The target is a C_GCAxxG_C_C family protein from Myxococcales.

Target sequence: MTRDEKVRALREKARVLYEGKEVAHRSCGVALAETFGRDPRPYLTLRRGGLTGEGLCGAVLAGQLVLGELLGGDDFTAPAPPALREALERYRAAVAARLRTGGAESLVCNALVGRFPIFQSEERAAFCTDIAATVAEIVAEIAVDLGAEVEVTAMRPSTPLRG

Starting minibinder sequence: SRERRERLIREQARRAVKYLEEDLPEYSREELAEAAFEYLKLFFRYNPDYSPENPIEKTLDLMSPRERRQFLRQMKAAVRQKLAER

Co-folded model of the target and the binder:
């Protein structure tokens, strides 16, 4: 797979996982975690800006966490690895330049989606789907360009959360 | 069974009319149910914590008071918007 093919595949995986039309819907953090082969369990807490919409966009937070998992190193008492520091600088800049926020005042979930009078609407779902896909694209580009091992894996129809 | 799921959601939409009719008296119960059905399809797609197998009254009882108020406010707004677009 070329760099560009891998990036497109990861973007598409995140889009499909969040959209919930071909497979069961994943919340924004879980969609990012599954896209990059990470354990989705801790990412569940990022749903709906921490449940109330008062926290940051779960997709944006998840992207940062994925970069940490891919580039973070093994010594958590040492300074962050140079690659992780570079990744986070690139991530911040790319999110600022490329994320389509609809003119929102911040990346707080409520600020992003407050422009929609009806939260459970096709337009709000499409807006958040685009955010999740864009974050996945940005993370994929940065991870590959900085030498992280990134693999495109199949999607599961659902993620078991209860037995 | 996508068809079974939609059938269940339609049943919940019919049951949901009682939460809508006082504030939207200009519409028939059938109109309210159809608009509510369209909203609840999206609600259950994007909110897996709740199942259309439960009566809508039970779904509301499972919600916190804050979530319940938000749900009812959002459903009414969605139904009003849908019916106004016709």
């Amino acid at each position: 797979m070329t760099r560009d093919e891998k990036v497109r595949a990861l973007r598409e995986k995140a889009r499909v996982l969040y959209e919930g039309k071909e497979v069961a819907h994943r919340s924004c953090g879980v969609a990012l975690a599954e896209t990059f082969g990470r354990d989705p369990r801790p990412y569940l807490t990022l749903r709906r800006g921490g449940l109330t919409g008062e926290g940051l966009c779960g997709a944006v937070l998840a992207g940062q966490l994925v970069l940490g998992e891919l580039l973070g190193g093994d010594d958590f008492t040492a300074p962050a690895p140079p690659a992780l520091r570079e990744a986070l600088e690139r991530y911040r800049a790319a999110v600022a330049a490329r994320l389509r926020t609809g003119g929102a005042e911040s990346l707080v979930c409520n600020a992003l989606v407050g422009r929609f009078p009806i939260f459970q609407s096709e337009e709000r779902a499409a807006f958040c789907t685009d955010i999740a896909a864009t974050v996945a694209e940005i993370v994929a580009e940065i991870a590959v360009d900085l030498g992280a091992e990134v693999e495109v894996t199949a999607m599961r129809p659902s993620t078991p959360l209860r037995g | 069974s996508r068809e079974r799921r939609e059938r269940l959601i339609r049943e919940q939409a019919r049951r949901a009319v009682k939460y809508l009719e006082e504030d939207l008296p200009e519409y028939s119960r059938e109109e309210l149910a159809e608009a509510a059905f369209e909203y609840l399809k999206l609600f259950f797609r994007y909110n897996p914590d709740y199942s259309p197998e439960n009566p809508i009254e039970k779904t509301l009882d499972l919600m916190s008071p804050r979530e319940r108020r938000q749900f009812l406010r959002q459903m009414k707004a969605a139904v009003r918007q849908k019916l106004a677009e016709r």

All structures here, and all verdicts on whether binding rises, falls or holds, are computed rather than measured.

Q: Would a design with glutamate in place of Tyr46 and leucine in place of Ala77 outcompete the starting binder for the target?

A: Yes, plausibly it would. Tyr46, in the binder's second helix, rests against the target's His25 and Ala125 and hydrogen-bonds to the backbone of its Glu19. Glutamate keeps only the His25 contact but adds a salt bridge to target Arg124, while binder Arg45 takes up the Glu19 bond and settles against target Gly20. In the fourth helix, Ala77 only grazes target Ile118, whereas the longer leucine makes a real hydrophobic contact. Either mutation could be responsible, and both enter the working design.

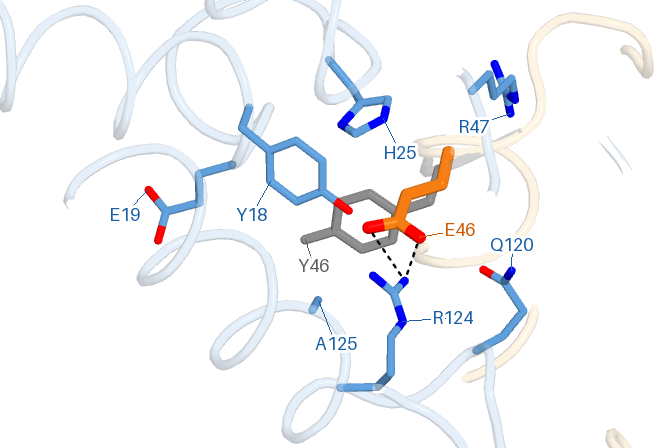
Glutamate in place of Tyr46 near target Glu19, His25, Arg124 and Ala125, with the old side chain gray, the new one orange and target residues blue. These views use one predicted model apiece and draw its polar contacts as dashes; the text follows the consensus of the predictions, so the two can differ.

Q: What is your best estimate of how phenylalanine in place of Glu46 and lysine in place of Gln81 affect binding?

A: They weaken it greatly, by this estimate. Phenylalanine cannot keep the salt bridge to target Arg124, and lysine puts a charge where Gln81, in the fourth helix, lies against target Ile118. The variant has no reliable predicted placement on the target, so its new contacts are unknown and neither mutation can be singled out. The working design stays as it is.

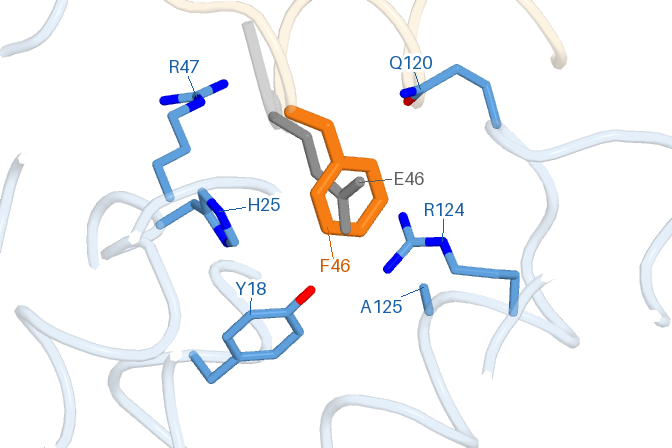
Phenylalanine in place of Glu46, overlaid on the earlier pose near target Tyr18, His25 and Arg124.

Q: Would isoleucine in place of Glu46 and threonine in place of Gln74 hurt how this binder sticks?

A: Yes, they are predicted to hurt badly, and neither is kept. Isoleucine removes the charge that pairs with target Arg124. Threonine shortens a fourth-helix side chain that brushes target Ile118, Phe119 and Gln120. Both newcomers branch close to the backbone, which helices tend to dislike, but with no dependable model of the complex that explanation is a guess.

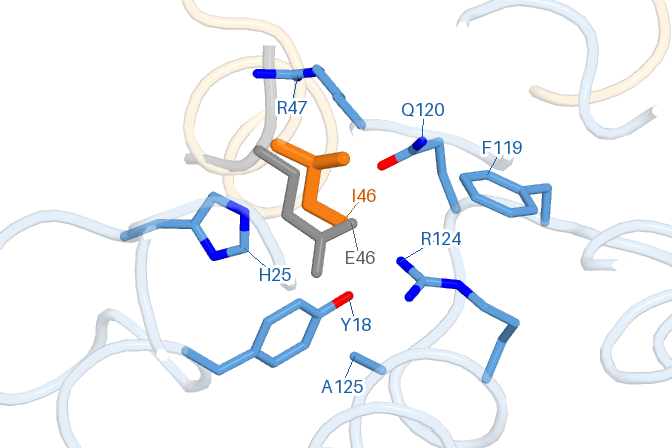
Isoleucine in place of Glu46, overlaid on the earlier pose near target His25 and Arg124.

Q: Do isoleucine in place of Leu42 and proline in place of Glu46 weaken or strengthen the binder's grip?

A: They weaken it sharply in the prediction, which finds no convincing bound arrangement. Leu42 lies against target Gln120 and Ser121, and isoleucine offers the same bulk in a different shape. Proline gives up the bridge to target Arg124 and lacks the backbone hydrogen that helices use for bonding. Together they may distort the second helix. Both are dropped.

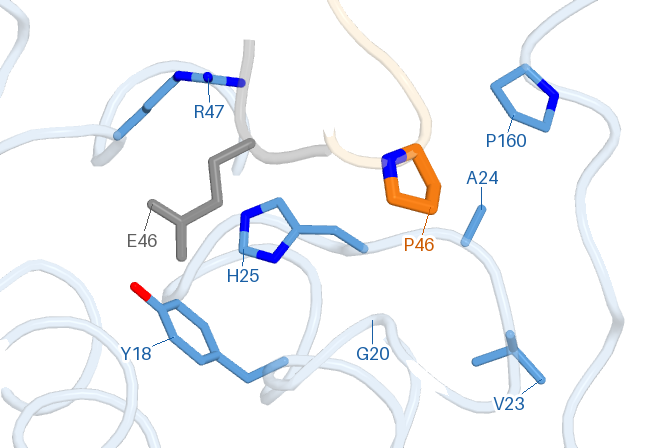
Proline in place of Glu46, overlaid on the earlier pose near target Tyr18, His25 and Arg47.

Q: With phenylalanine in place of Glu46, glutamine in place of Glu53 and aspartate in place of Asn54, does the binder hold the target more tightly than the working design does?

A: No, it is expected to bind far less tightly. Binder positions 53 and 54 sit in a loop with no lasting target contact, so the only evident sacrifice is Glu46's hold on target His25 and Arg124. The complex is too uncertain to show whether that is the cause. The working design is unchanged.

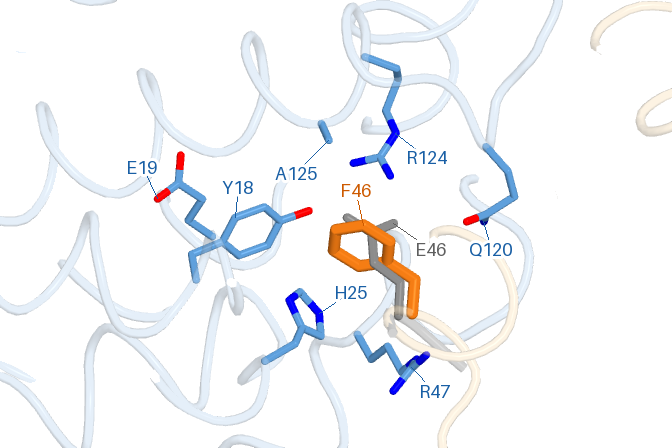
Phenylalanine in place of Glu46, overlaid on the earlier pose near target His25, Arg124 and Ala125.

Q: Would a design with serine in place of Arg45 and tyrosine in place of Gln74 outcompete the working design?

A: No, plausibly it would lose by a wide margin. Arg45 reaches from the second helix to bond with the target's Glu19 backbone, lie along Gly20 and Lys21, and form a salt bridge with Glu122, though Lys21 shares its positive charge. Serine is too short to span these residues, and tyrosine may crowd the target loop around Phe119. No trustworthy complex emerges to test either idea, and both mutations are discarded.

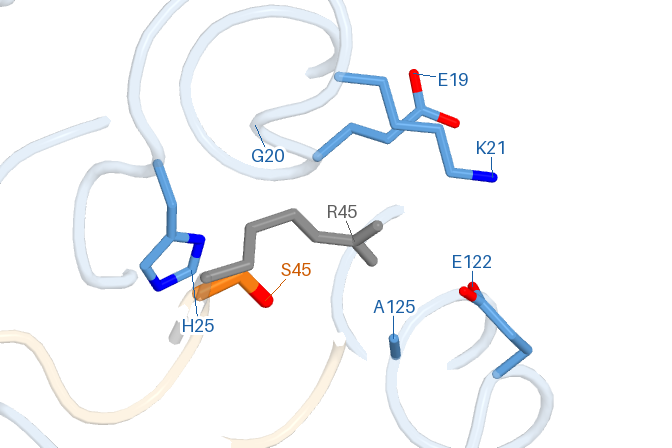
Serine in place of Arg45, overlaid on the earlier pose near target Glu19, Gly20, Lys21 and Glu122.

Q: By your best estimate, do phenylalanine in place of Glu46 and serine in place of Asn47 strengthen, weaken or preserve binding?

A: They strengthen it, by this estimate, and both join the working design. Phenylalanine trades the bridge to target Arg124 for a ring nestled among target Tyr18, His25 and Ala125, a patch suited to an aromatic side chain. In the adjoining binder loop, Asn47 only skims target Arg47 and Gln120, whereas serine hydrogen-bonds to Gln120. Binder Leu42 also gains contact with target Glu122, and binder Gln74 bonds to the target's Pro117 backbone. Since Phe46 fares poorly in the earlier designs that retain Asn47, its value may depend on this smaller neighbour.

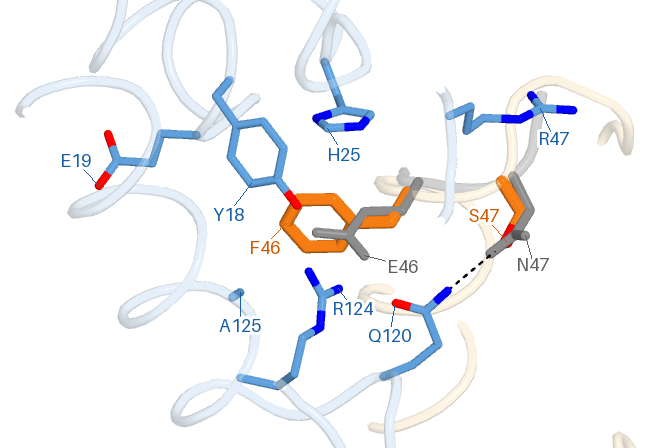
Phenylalanine in place of Glu46 and serine in place of Asn47, near target Tyr18, His25, Gln120 and Ala125.

Q: Would phenylalanine in place of Leu24, threonine in place of Phe43 and glutamine in place of Glu53 hurt binding?

A: Yes, they are predicted to hurt a great deal. Leu24 and Glu53 are binder loop residues without persistent target contacts, and Phe43, in the second helix, only brushes target Gln120. These slim contacts do not explain the result, and the variant cannot be placed on the target with any certainty. None of the three is adopted.

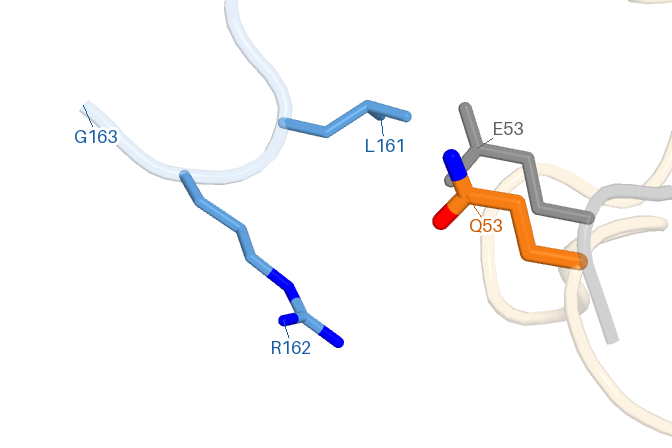
Glutamine in place of Glu53, near target Leu161, Arg162 and Gly163.

Q: Can you advise whether lysine in place of Glu22 and asparagine in place of Ser47 weaken or strengthen the grip?

A: They weaken it severely, according to a prediction that leaves the binding geometry unresolved. Glu22, in the binder's first helix, makes no regular target contact, while Ser47 supplies the hydrogen bond to target Gln120. Once again Phe46 does badly beside Asn47, which supports a role for serine, although the charge reversal at position 22 could also matter. The working design keeps Glu22 and Ser47.

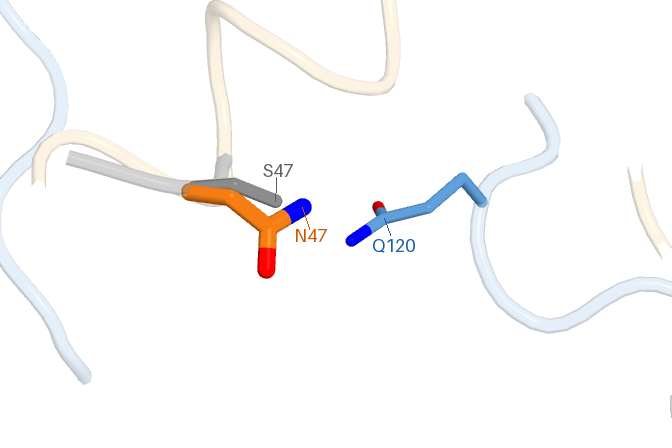
Asparagine in place of Ser47, overlaid on the earlier pose near target Gln120.

Q: Does a design with glutamate in place of Lys41, glutamine in place of Glu53 and lysine in place of Gln81 bind more tightly than the working design?

A: Yes, more tightly, as modelled. Lys81 exchanges glutamine's contact with target Ile118 for a salt bridge with target Glu123. Gln53 hydrogen-bonds to the backbone of the target's terminal Gly163, whose negative charge may have discouraged glutamate. Position 41, in the second helix, stays clear of the target either way. Binder Tyr39 also gains contact with target Ile118, and binder Phe43 with target Gln120. All three mutations carry forward. Lys81 and Gln53 both appear in earlier losing designs, so context evidently matters.

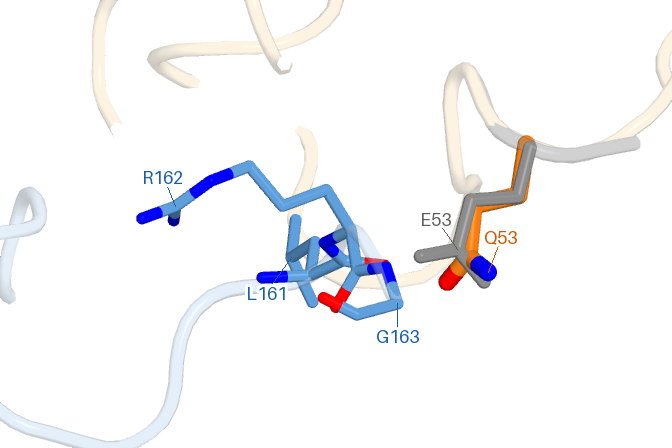
Glutamine in place of Glu53, near target Leu161, Arg162 and Gly163.

Q: Would a design with threonine in place of Arg4 and glutamine in place of Phe46 outcompete the working design?

A: No, plausibly it would lose heavily. Position 4, in the first helix, has no sustained target contact before or after. Gln46 still meets target His25 and hydrogen-bonds to Arg124, but loses the ring's contacts with Tyr18 and Ala125. Binder Gln74 also loses a bond to the target's Phe119 backbone. Binder Leu42 now reaches target Ala125 and binder Arg45 pairs with target Glu122, apparently without compensating. Losing the ring is the likelier cause in this setting, though it is not tested alone. Neither mutation stays.

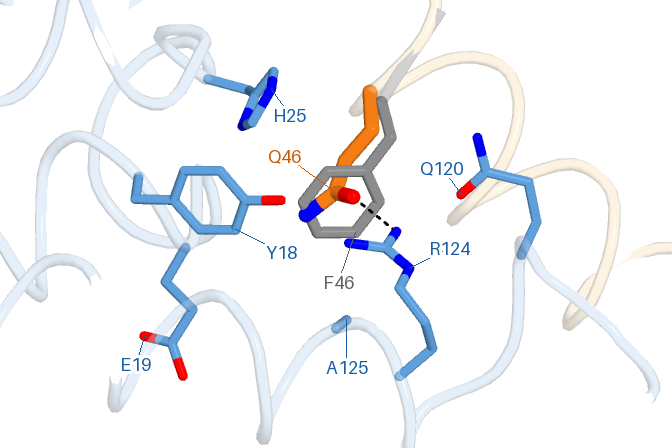
Glutamine in place of Phe46, near target Tyr18, His25, Arg124 and Ala125.

Q: What would you estimate that lysine in place of Arg2, lysine in place of Arg10 and glutamate in place of Gln53 do to binding?

A: They roughly preserve it, by this estimate. Both first-helix swaps keep their positive charge, with position 2 still grazing target Lys21 and position 10 still uninvolved. Glu53 loses the bond to target Gly163 at no clear cost, suggesting that this bond contributes little. With nothing gained, the working design stands.

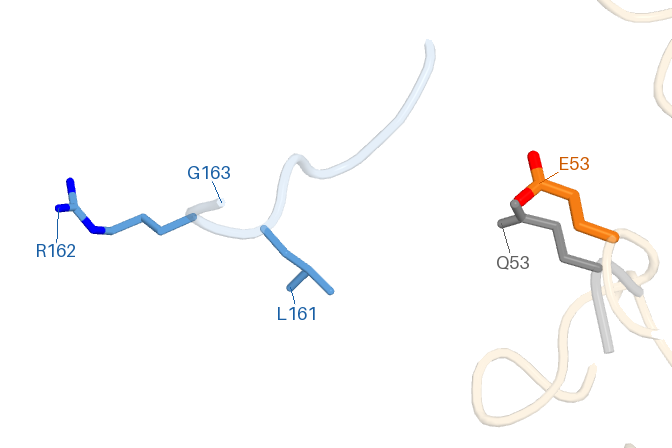
Glutamate in place of Gln53, near target Leu161, Arg162 and Gly163.

Q: Would glutamine in place of Arg4, leucine in place of Tyr39 and serine in place of Asp49 hurt how the binder sticks?

A: Yes, they are predicted to do considerable harm. Arg4 has no stable target partner, but Tyr39, in the second helix, covers target Ile118 and Gln120, and the loop residue Asp49 forms a salt bridge with target Arg47. Leucine has less reach than tyrosine, and serine has no charge. Either loss could matter, but there is no credible bound structure to inspect. All three are set aside.

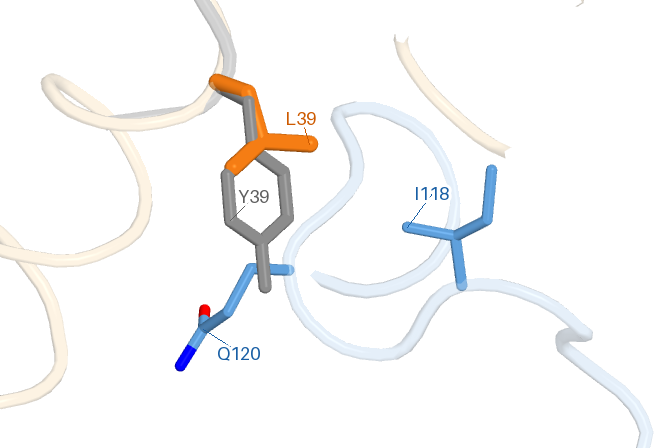
Leucine in place of Tyr39, overlaid on the earlier pose near target Ile118 and Gln120.

Q: Do glycine in place of Glu26, threonine in place of Phe43 and aspartate in place of Asn54 loosen or strengthen the grip?

A: They strengthen it in the prediction, and all three enter the working design. Loop positions 26 and 54 make no lasting target contact before or after, and Thr43 only skims the target's Gln120, against which phenylalanine rested fully. Binder Arg45 gains a salt bridge with target Glu122, yet binder Glu38 and Glu41 also come near that same negative charge. The contacts do not clearly explain the gain, which may reflect a small shift of the second helix.

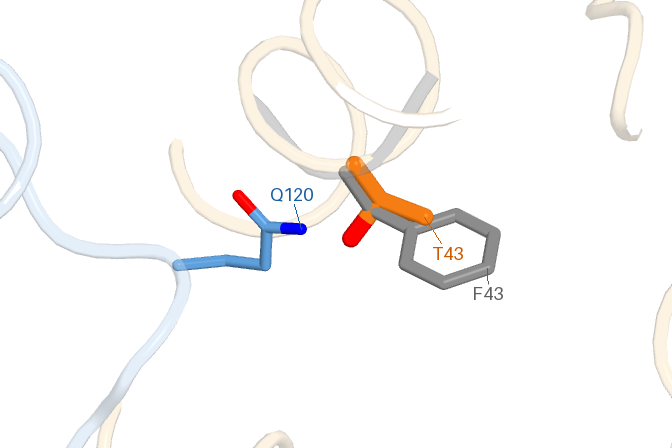
Threonine in place of Phe43, near target Gln120.

Q: With proline in place of Lys58 and tyrosine in place of Gln70, does the binder hold on more tightly than the working design?

A: No, it is computed to bind less tightly. Neither original residue engages the target consistently. Tyr70, in the fourth helix, adds only a glancing touch on target Phe119, and Pro58 adds no contact. Proline might disturb the third helix, but the contacts themselves offer no explanation. Neither is retained.

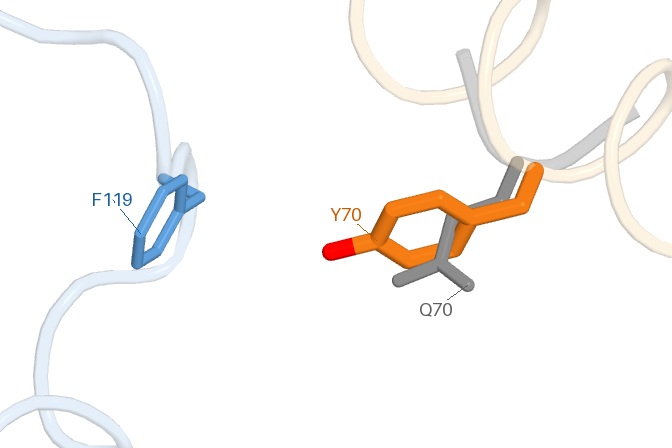
Tyrosine in place of Gln70, near target Phe119.

The best design overall is the one that gains Gly26, Thr43 and Asp54, on top of Glu41, Phe46, Ser47, Gln53, Leu77 and Lys81. It is predicted to bind far better than the starting binder, and its interface is modelled with confidence.

Final sequence: SRERRERLIREQARRAVKYLEEDLPGYSREELAEAAFEYLELTFRFSPDYSPQDPIEKTLDLMSPRERRQFLRQMKLAVRKKLAER

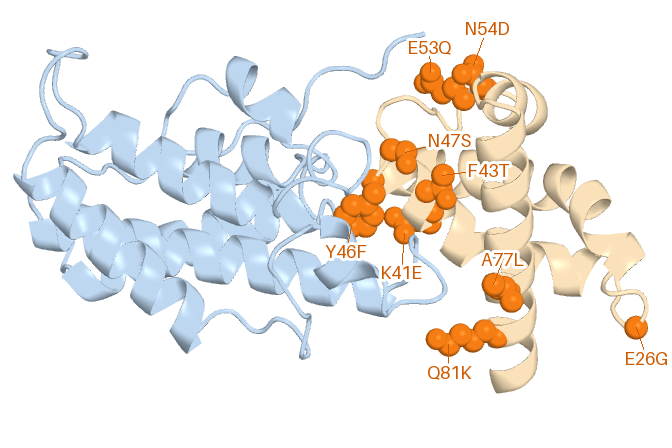
The whole final complex, with the target pale blue, the binder pale orange and side chains that differ from the start shown as orange spheres.

The predictions favor an interface carried by the binder's second and fourth helices and the loop after the second. Position 46 suits an aromatic ring against target Tyr18, His25 and Ala125, provided it has a small hydrogen-bonding neighbour such as Ser47, which reaches target Gln120. Binder Tyr39, Leu77 and Ala78 give target Ile118 a largely hydrophobic cover, Leu42 lies along target Gln120 to Glu122, and Pro48 rests against target Arg47. Long, positive side chains fit at positions 45 and 81, opposite target Glu122 and Glu123, while Arg45 and Gln74 bond to the target backbone at Glu19 and Pro117.

The predictions argue against pairing Phe46 with Asn47, putting proline in the helices, and shortening Tyr39, Arg45 or Gln74. Every design here combines mutations, so these warnings are inferences, and a mutation that loses in one combination can be part of a predicted gain in another.